User: Here are the sequences, first the target, a fibronectin type III domain-containing protein from Sphingobacterium, then the starting antibody Fv, given as VH and VL.
Target: MRLSDTNQSGQARLNFVKQPRVRVYEYCYRRVGTPEEPWSDRITTTSSRNNIIAPLEPGHYYEVRVRAVNSKGAGDWSNTARLLVR
Starting design: VH: EVQLVESGGGLVQPGGSLRLSCAASGFSFDYRNMSWVRQAPGKGLEWVSVIYRLGITYYADSVKGRFTISRHNSKNTLYLQMNSLRAEDTAVYYCARLSQDSDVWGQGTTVTVSS VL: DIVMTQSPSFLSASVGDRVTITCRASQGHINYIVAWYQQKPGKAPKLLIYAFFLLASGVPSRFSGSGSGTEFTLTISSLQPEDFATYYCQQYYGNTPGTFGQGTKLEIK

Folding the sequences together gives this model.
């Protein structure tokens, strides 16, 4: 899983490795800080590539986690990836 | 116990202005995106505007330049300032917390724009 | 703004029928998500389906969604008396809610 810059300020791009037989994924993000902020609402996607996260606050780190969703429910959350948003 | 309660609706003449308020309770208002949705009498739903946690806003084309969404996080209150009102703005206005997998709606407040 | 066009605009059916409502988006995008809502007269809407096919909490399993690209469907497998209502699709871009369809009114035959 990779979180990277885009050409636009206040955005991030999420890519991850597609899992076999998975139709949808959920991801959520939060600003890294003290005290710890709550995760965003879950965002559902069918794509493992080019998921745009916006708007974000430039000059802050953000972290993201992803999970697969199948007919039996949601799997475990991934480890987080982190980016300094520009 | 999550609740949204709209107020400020009423009768106004074309070209007039009105400010709607929405009092929120039962959740962490300052971390949530908030929306206004309206419904003209006998018509369908029309999304009006959204405001993000950080204050970034988006508007439907039909209201751009006339309506302003804002929020006061310490008061748990969402606002819609409506200027240059037209007859087609007549509707029930809902305050809503819309996320992909859940929705919370107020009961709505009625705005009537008529001579 | 993206235009969401529902068909039919009006549908008459009997209890026990299988009903399908279609929503077509004017443009497709990889980040666009479609949701379905039910609204009864004098009430606020209620979310039924999110992310094309996922049931919202508390929604009966007779409701289902499908579709991709620019064409999406809501299906009720066996219509119940409480299902007579108006149904709307809505487009999201990520967390940003967007345009509703014009609605499909489902009435008892």
């Amino acid at each position: 899983m990779r979180l990277s810059d885009t050409n636009q300020s206040g955005q991030a791009r999420l890519n991850f490795v597609k899992q076999p037989r998975v139709r949808v994924y959920e991801y959520c993000y939060r600003r890294v800080g003290t005290p710890e902020e709550p995760w965003s609402d879950r965002i559902t996607t069918t794509s493992s590539r080019n998921n745009i996260i916006a708007p974000l606050e430039p000059g802050h780190y953000y972290e993201v986690r992803v999970r697969a969703v199948n007919s039996k429910g949601a799997g475990d959350w991934s480890n987080t990836a982190r980016l300094l948003v520009r | 116990e999550v609740q949204l309660v709209e107020s400020g609706g009423g009768l106004v003449q074309p070209g007039g202005s009105l400010r709607l308020s929405c009092a929120a309770s039962g959740f962490s208002f300052d971390y949530r995106n908030m929306s206004w949705v309206r419904q003209a009498p006998g018509k369908g739903l029309e999304w009006v505007s959204v405001i993000y946690r950080l204050g970034i806003t988006y508007y439907a084309d039909s209201v751009k330049g006339r309506f302003t969404i804002s929020r006061h996080n310490s008061k748990n209150t969402l606002y819609l300032q409506m200027n240059s009102l037209r007859a087609e703005d007549t509707a029930v206005y809902y305050c809503a917390r819309l996320s992909q997998d859940s929705d919370v709606w107020g009961q709505g407040t009625t705005v009537t724009v008529s001579s | 703004d993206i235009v969401m066009t529902q068909s039919p605009s009006f549908l008459s059916a009997s209890v026990g029928d299988r009903v399908t409502i279609t929503c077509r988006a004017s443009q497709g995008h990889i980040n666009y998500i479609v949701a379905w809502y039910q609204q009864k007269p004098g009430k606020a809407p209620k979310l039924l389906i999110y992310a094309f096919f996922l049931l919202a909490s508390g929604v009966p399993s007779r409701f289902s969604g499908s579709g991709s690209g620019t064409e999406f469907t809501l299906t009720i497998s066996s219509l119940q008396p409480e299902d007579f209502a108006t149904y709307y699709c809505q487009q999201y871009y990520g967390n940003t809610p967007g345009t509703f369809g014009q609605g499909t009114k489902l009435e008892i035959k």
Where does the antibody sit?

Expert: It covers a strand surface and the loops beside it. VH faces the target's Glu37 to Arg42 loop and the stretch around Pro55 and Glu57, while VL lies over Arg23, Val24 and Ile43 to Ser47. The target's surface is strongly charged here: Glu26, Glu37, Asp41 and Glu57 are acidic, and Arg23, Arg31, Arg42 and Arg67 are basic. Numbering runs sequentially along each chain. Both the structures and the outcomes we discuss are computed from models of the complex, not measured.

User: Start with VH Q100H. How would binding to the target shift?

Expert: In the template, VH Gln100 in CDR-H3 packs on the target's Ile43 and Thr44 and hydrogen-bonds to Thr44, both side chain and backbone. With the edit, binding would probably weaken. His100 turns to Glu26 and Arg42 of the target instead, and VH Tyr31 and Ser99 lose packing on Glu37 and Asp41. The likely reason is that the new polar contacts don't repay the lost hold on Thr44. The template stays as it was.

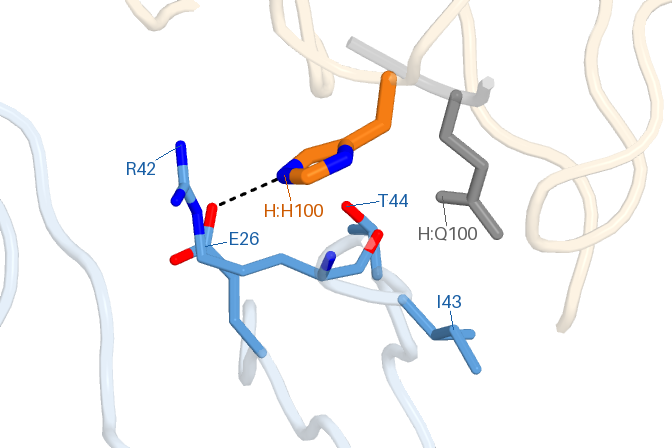
Close-up of VH Q100H, with the old side chain in gray, the new one in orange and the target's Glu26, Arg42, Ile43 and Thr44 in blue. In every panel, a dashed line is a polar contact in that particular model; the discussion ignores those that don't recur across predictions.

User: Characterise the effect of a triple variant: VH R32W, VH R53S and VL Y50V.

Expert: Two of these residues carry charge to the target. VH Arg32 forms a salt bridge with Asp41, and VH Arg53 forms one with Glu37, though it also sits near the like-charged Arg31. VL Tyr50 only grazes Glu26 and Thr44. Unfavourable: predicted binding suffers badly. The model settles on no reliable placement, so there are no new contacts to read. Losing two positive charges that face acidic residues is a plausible cause, but the three edits can't be separated. None is kept.

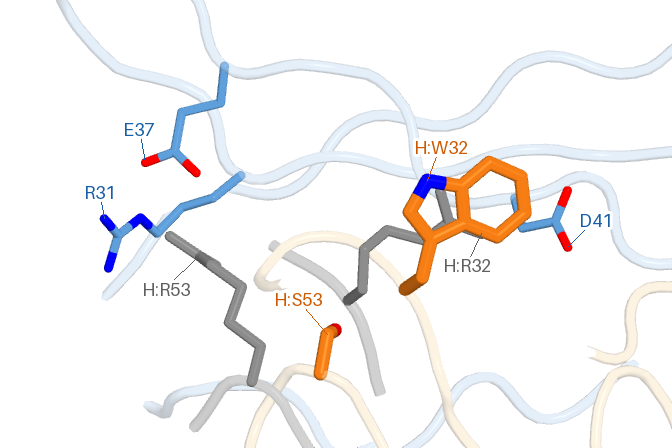
Close-up of VH R32W and R53S, with the target's Arg31, Glu37 and Asp41.

User: Categorise VL N95F: affinity-enhancing, affinity-reducing or affinity-neutral?

Expert: VL Asn95, in CDR-L3, packs on the target's Ile43. The edit is predicted to be strongly affinity-reducing. Again the model finds no dependable pose, so the contacts can't say why. Phe is much larger than Asn and not polar, so it may simply not fit in this spot. Asn95 remains.

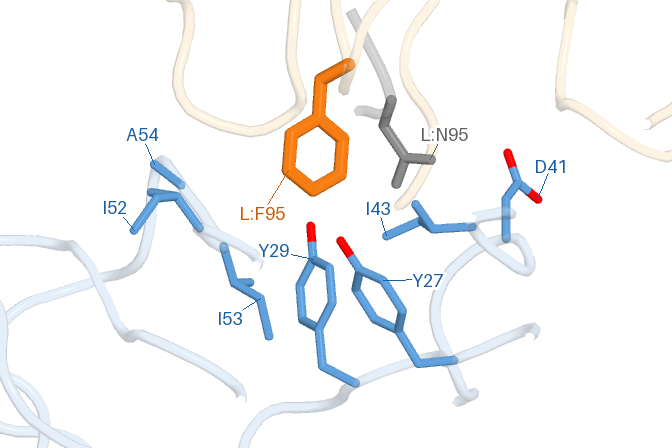
Close-up of VL N95F, with the target's Tyr27, Tyr29, Asp41, Ile43, Ile52, Ile53 and Ala54.

User: How would binding shift if VH took on L54F?

Expert: VH Leu54, in CDR-H2, packs on the target's Leu56 and Glu57. Binding would probably strengthen. Phe54 itself keeps only the packing on Glu57. The gains are elsewhere: VH Tyr58 now packs on Pro55, and VL Asn31 packs on Ile52 and hydrogen-bonds to its backbone. The larger aromatic ring may help the antibody settle, though its own contacts don't show it. L54F joins the template.

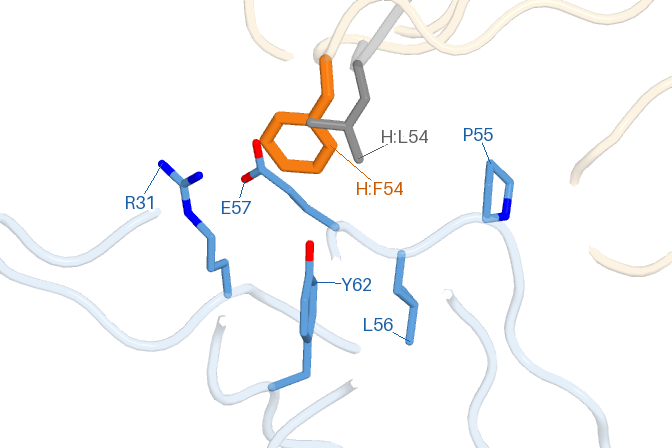
Close-up of VH L54F, with the target's Arg31, Pro55, Leu56, Glu57 and Tyr62.

User: Next, VH D101R together with VL I33T. What is their effect?

Expert: VH Asp101, in CDR-H3, forms a salt bridge with the target's Arg42, and VL Ile33 just touches Thr44. Favourable: predicted binding improves. Arg101 now forms a salt bridge with Glu26 and packs along Arg42 despite the like charge, while VH Ser99 gains a hydrogen bond to Asp41. VL Thr33 touches Thr44 as lightly as Ile33 did. A long, positive side chain that reaches Glu26 is the likelier source of the gain, but the pair was not split. Both edits are carried forward.

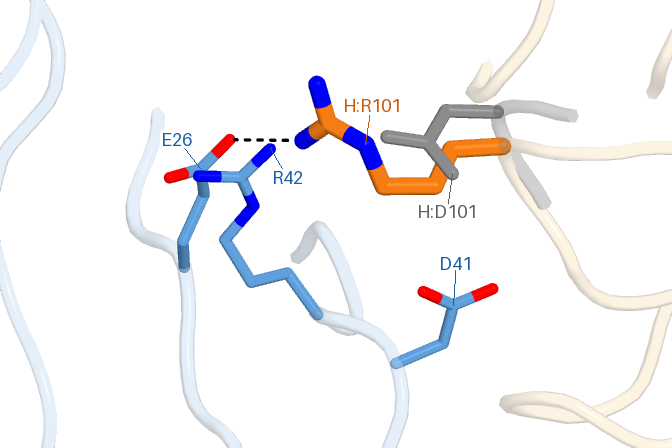
Close-up of VH D101R, with the target's Glu26, Asp41 and Arg42.

User: Categorise the pair VH Y31R and VL L54W.

Expert: VH Tyr31 packs on the target's Glu37 and Pro38, and VL Leu54 packs on Thr44. The pair is predicted to be strongly affinity-reducing. Arg31 hardly meets Pro38, and Trp54 moves over to Val69. VH Ser99 also loses its packing on Asp41, and VL Asn95 a hydrogen bond to that residue's backbone. Losing the aromatic ring beside Pro38 probably hurts, but the share of each edit is unknown. The template is unchanged.

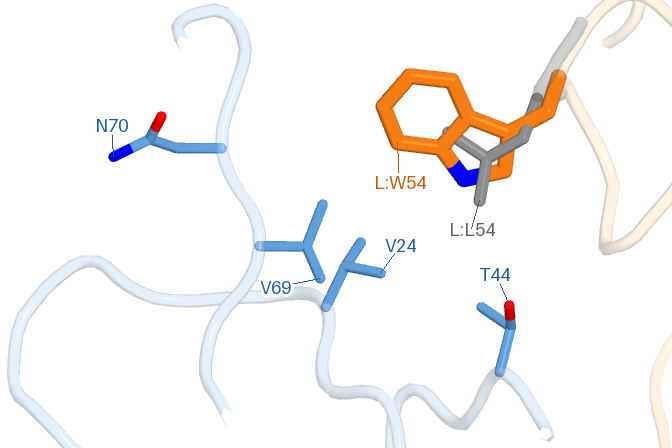
Close-up of VL L54W, with the target's Val24, Thr44, Val69 and Asn70.

User: How would binding shift with VH D30R plus VH S102D?

Expert: VH Asp30 makes no lasting contact with the target, and VH Ser102 only brushes Asp41. Binding would probably not shift. Neither new side chain finds a stable partner. VH Arg53 gains a hydrogen bond to the backbone of the target's Pro38, while VH Ser99 loses its bond to Asp41, so small changes may cancel out. Neither edit is adopted.

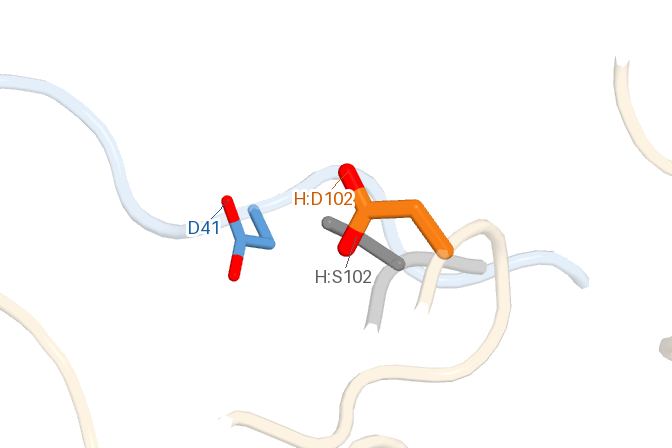
Close-up of VH S102D, with the target's Asp41.

User: Now S102D returns in other company: VH I56F, S102D and D103Q. Characterise the effect.

Expert: VH Ile56 packs on the target's Pro55, Ser102 still only brushes Asp41, and Asp103 touches nothing steadily. Favourable: binding is predicted to improve. Phe56 stays on Pro55, and Gln103 remains without a partner. Asp102 now forms a salt bridge with Arg42 and hydrogen-bonds to its backbone, though it lies close to the like-charged Asp41. VH Arg97 also gains a salt bridge with Asp41. The negative charge meeting Arg42 probably helps, but S102D did nothing visible in its earlier pairing, so the credit belongs to the trio. All three edits enter the template.

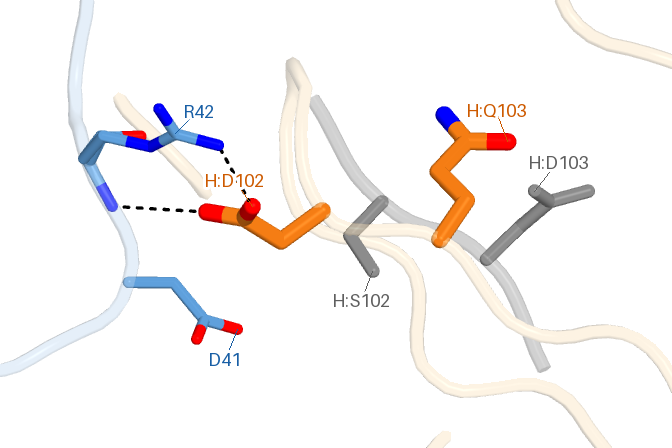
Close-up of VH S102D and D103Q, with the target's Asp41 and Arg42.

User: Categorise VH R101G with VH D102N.

Expert: VH Arg101 holds the target's Glu26 by a salt bridge and packs on Arg42, and VH Asp102 pairs with Arg42. This variant is predicted to be affinity-reducing. Gly101 and Asn102 both end up with no lasting contact. Two charged side chains lose their opposite partners, which probably explains the drop, though not how much each edit costs. Arg101 and Asp102 stay.

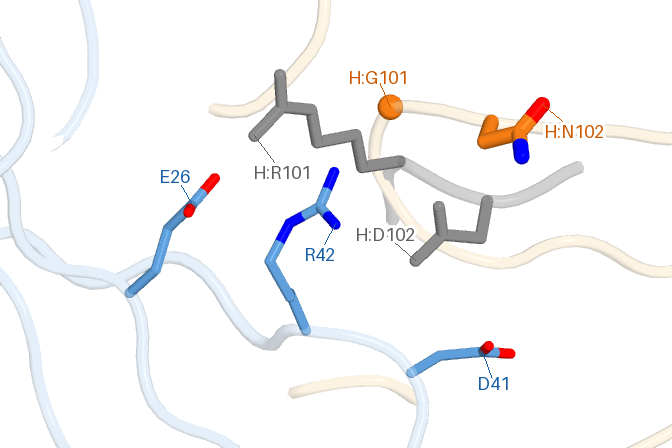
Close-up of VH R101G and D102N, with the target's Glu26, Asp41 and Arg42.

User: How would binding shift with VH R101Y and VL N95V?

Expert: VH Arg101 is still the partner of the target's Glu26. VL Asn95 packs on Ile43 and hydrogen-bonds to the backbone of Asp41 and Arg42. Binding would probably weaken. Tyr101 packs on Asp41 and Arg42 but gives up the salt bridge, and Val95 keeps only the packing on Ile43. The whole pose shifts too, and VH Arg97 loses its salt bridge with Asp41. Tyr carries no charge for Glu26 and Val can't hydrogen-bond through its side chain, so either edit could be to blame. Neither is kept.

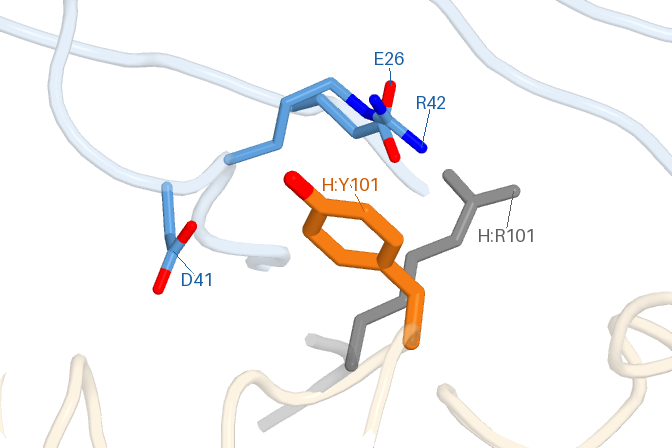
Close-up of VH R101Y, with the target's Glu26, Asp41 and Arg42.

User: What is the effect of VH S99A on its own?

Expert: VH Ser99 packs on the target's Asp41 and hydrogen-bonds to it. Unfavourable: predicted binding suffers. Ala99 keeps the packing but loses the hydrogen bond. With so small a change, the missing hydroxyl is the likely reason. Ser99 stays.

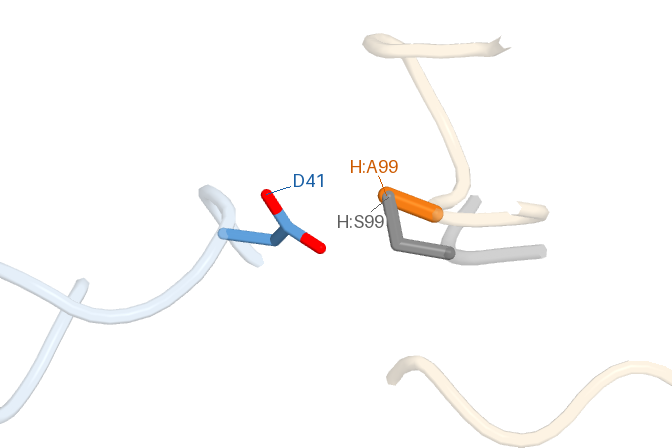
Close-up of VH S99A, with the target's Asp41.

User: Categorise VH Y52R.

Expert: VH Tyr52, in CDR-H2, packs on the target's Pro55. The edit is predicted to be affinity-neutral. Arg52 still packs on Pro55 and adds hydrogen bonds to Tyr29 and to the backbone of Ala54. Meanwhile VH Arg32 loses its bond to the backbone of Trp39, and VH Arg97 its salt bridge with Asp41. Gains and losses plausibly balance. The template keeps Tyr52.

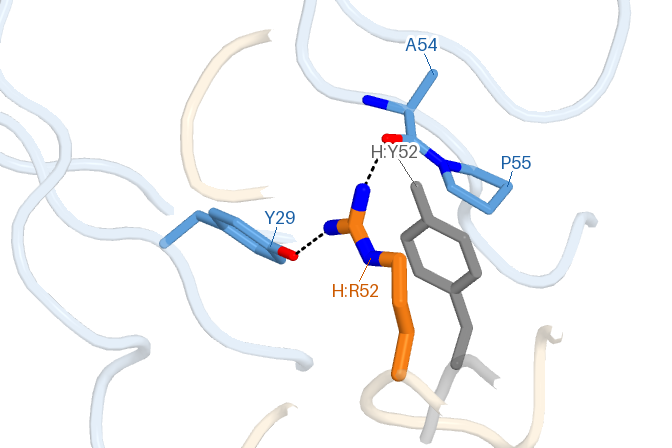
Close-up of VH Y52R, with the target's Tyr29, Ala54 and Pro55.

User: How would binding shift if VL took on F53W?

Expert: VL Phe53, in CDR-L2, packs on the target's Arg23, Val24 and Thr46. Binding would probably weaken. Trp53 packs on the same three residues, so its own contacts don't explain the result. The same VH Arg32 and Arg97 contacts disappear as with Y52R, which was neutral, so they don't settle it either. The extra bulk may be awkward here, but that is a guess. Phe53 remains.

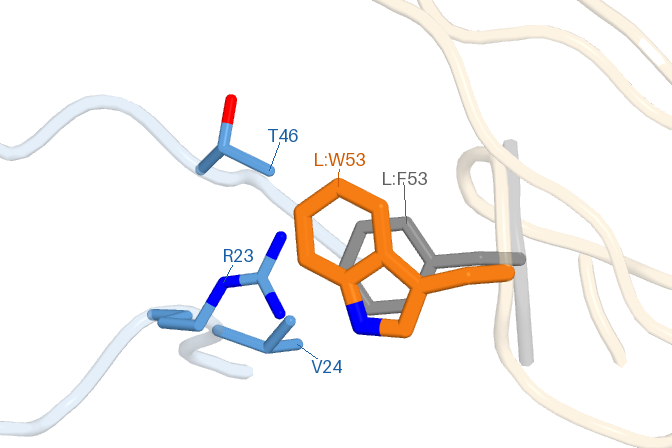
Close-up of VL F53W, with the target's Arg23, Val24 and Thr46.

User: And VL N95S? Characterise it.

Expert: VL Asn95 packs on the target's Ile43 and hydrogen-bonds to the backbone of Asp41 and Arg42. Unfavourable: binding is predicted to suffer. Ser95 still packs on Ile43 but makes neither hydrogen bond. Ser is polar too, but shorter, so it probably can't reach as far. Asn95 stays.

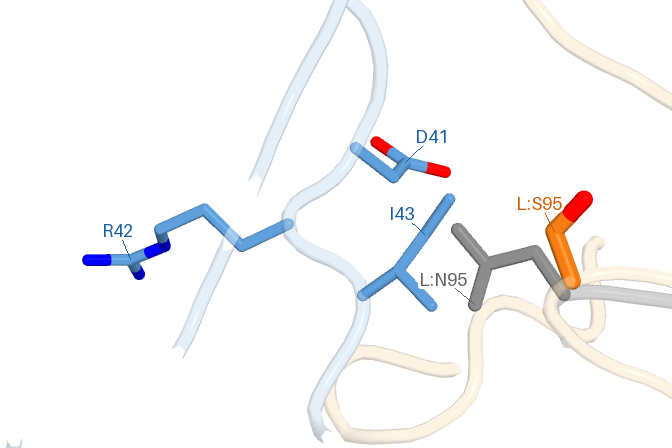
Close-up of VL N95S, with the target's Asp41, Arg42 and Ile43.

User: Try VH Q100H again, this time on the current template. Which category?

Expert: VH Gln100 packs on the target's Ile43 and Thr44 and hydrogen-bonds to the backbone of Thr44. Here the edit is predicted to be affinity-enhancing, the reverse of its first appearance. His100 now keeps all those contacts and adds a hydrogen bond to the Thr44 side chain. VL Thr33 also bonds to Thr44, while VL Asn95 gives up its bonds to the backbone of Asp41 and Arg42. One plausible reason for the reversal is that VH Arg101 now occupies Glu26, the residue that drew His100 away before. Q100H is carried forward.

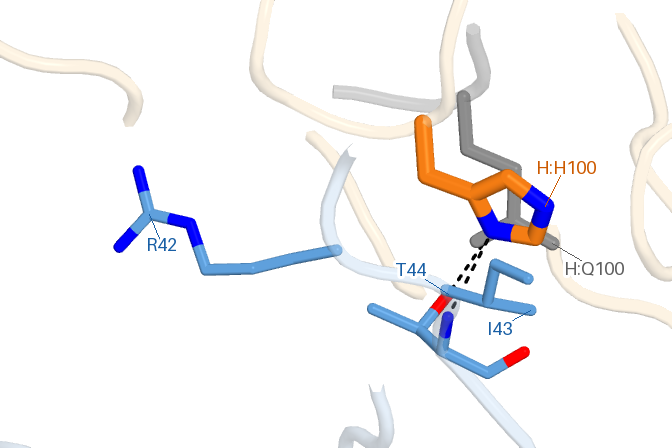
Close-up of VH Q100H on the later template, with the target's Arg42, Ile43 and Thr44.

User: Which design is the best overall, then?

Expert: This latest template. It carries VH L54F, I56F, Q100H, D101R, S102D and D103Q, plus VL I33T, and its predicted binding is far better than the starting design's.
Best design: VH: EVQLVESGGGLVQPGGSLRLSCAASGFSFDYRNMSWVRQAPGKGLEWVSVIYRFGFTYYADSVKGRFTISRHNSKNTLYLQMNSLRAEDTAVYYCARLSHRDQVWGQGTTVTVSS VL: DIVMTQSPSFLSASVGDRVTITCRASQGHINYTVAWYQQKPGKAPKLLIYAFFLLASGVPSRFSGSGSGTEFTLTISSLQPEDFATYYCQQYYGNTPGTFGQGTKLEIK

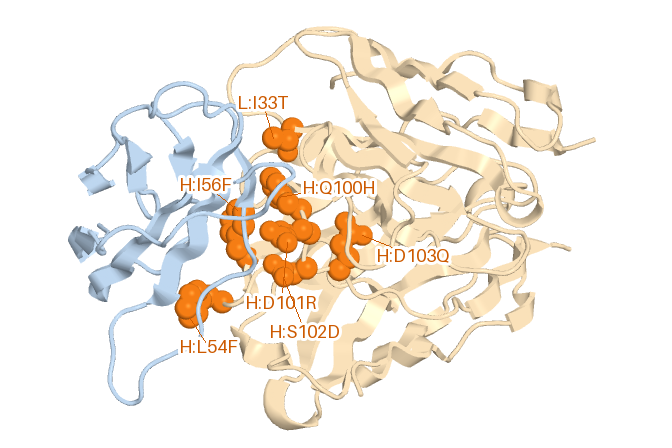
The whole complex, with the target in pale blue, the binder in pale orange and the side chains that differ from the start as orange spheres.

User: So what does this target want from a binder?

Expert: The predictions favor matched charges around the target's Glu37 to Arg42 loop and Glu26. At VH 101 they favor a long, positive Arg for Glu26; variants with Gly or Tyr there fare worse, though each carries a second edit. Asp at VH 102 can pair with Arg42, but its benefit appears only alongside I56F and D103Q. Arg at VH 32 and 53 faces Asp41 and Glu37, and losing both, together with VL Tyr50, goes with a collapse.

Small polar groups matter as well. VH Ser99 should keep its hydroxyl for Asp41. VL 95 favors Asn: Ser alone is worse, Phe far worse, and Val worse in a pair. Asn95 also adapts, since in the best design it bonds to Tyr29 and the backbone of Ala54 instead. VH 100 suits His for Thr44, but only once the surrounding loop has changed.

Around Pro38, Pro55 and Glu57, aromatic side chains do well: Tyr at VH 31 and Phe at VH 54 and 56, with only the Phe54 gain isolated. VH 52 accepts Tyr or Arg. On the VL side, Phe53 is preferred to Trp.

What to avoid, then, is stripping charges from their partners, trading a hydrogen-bonding side chain for one that can't reach, and adding bulk at VL 53 or 95.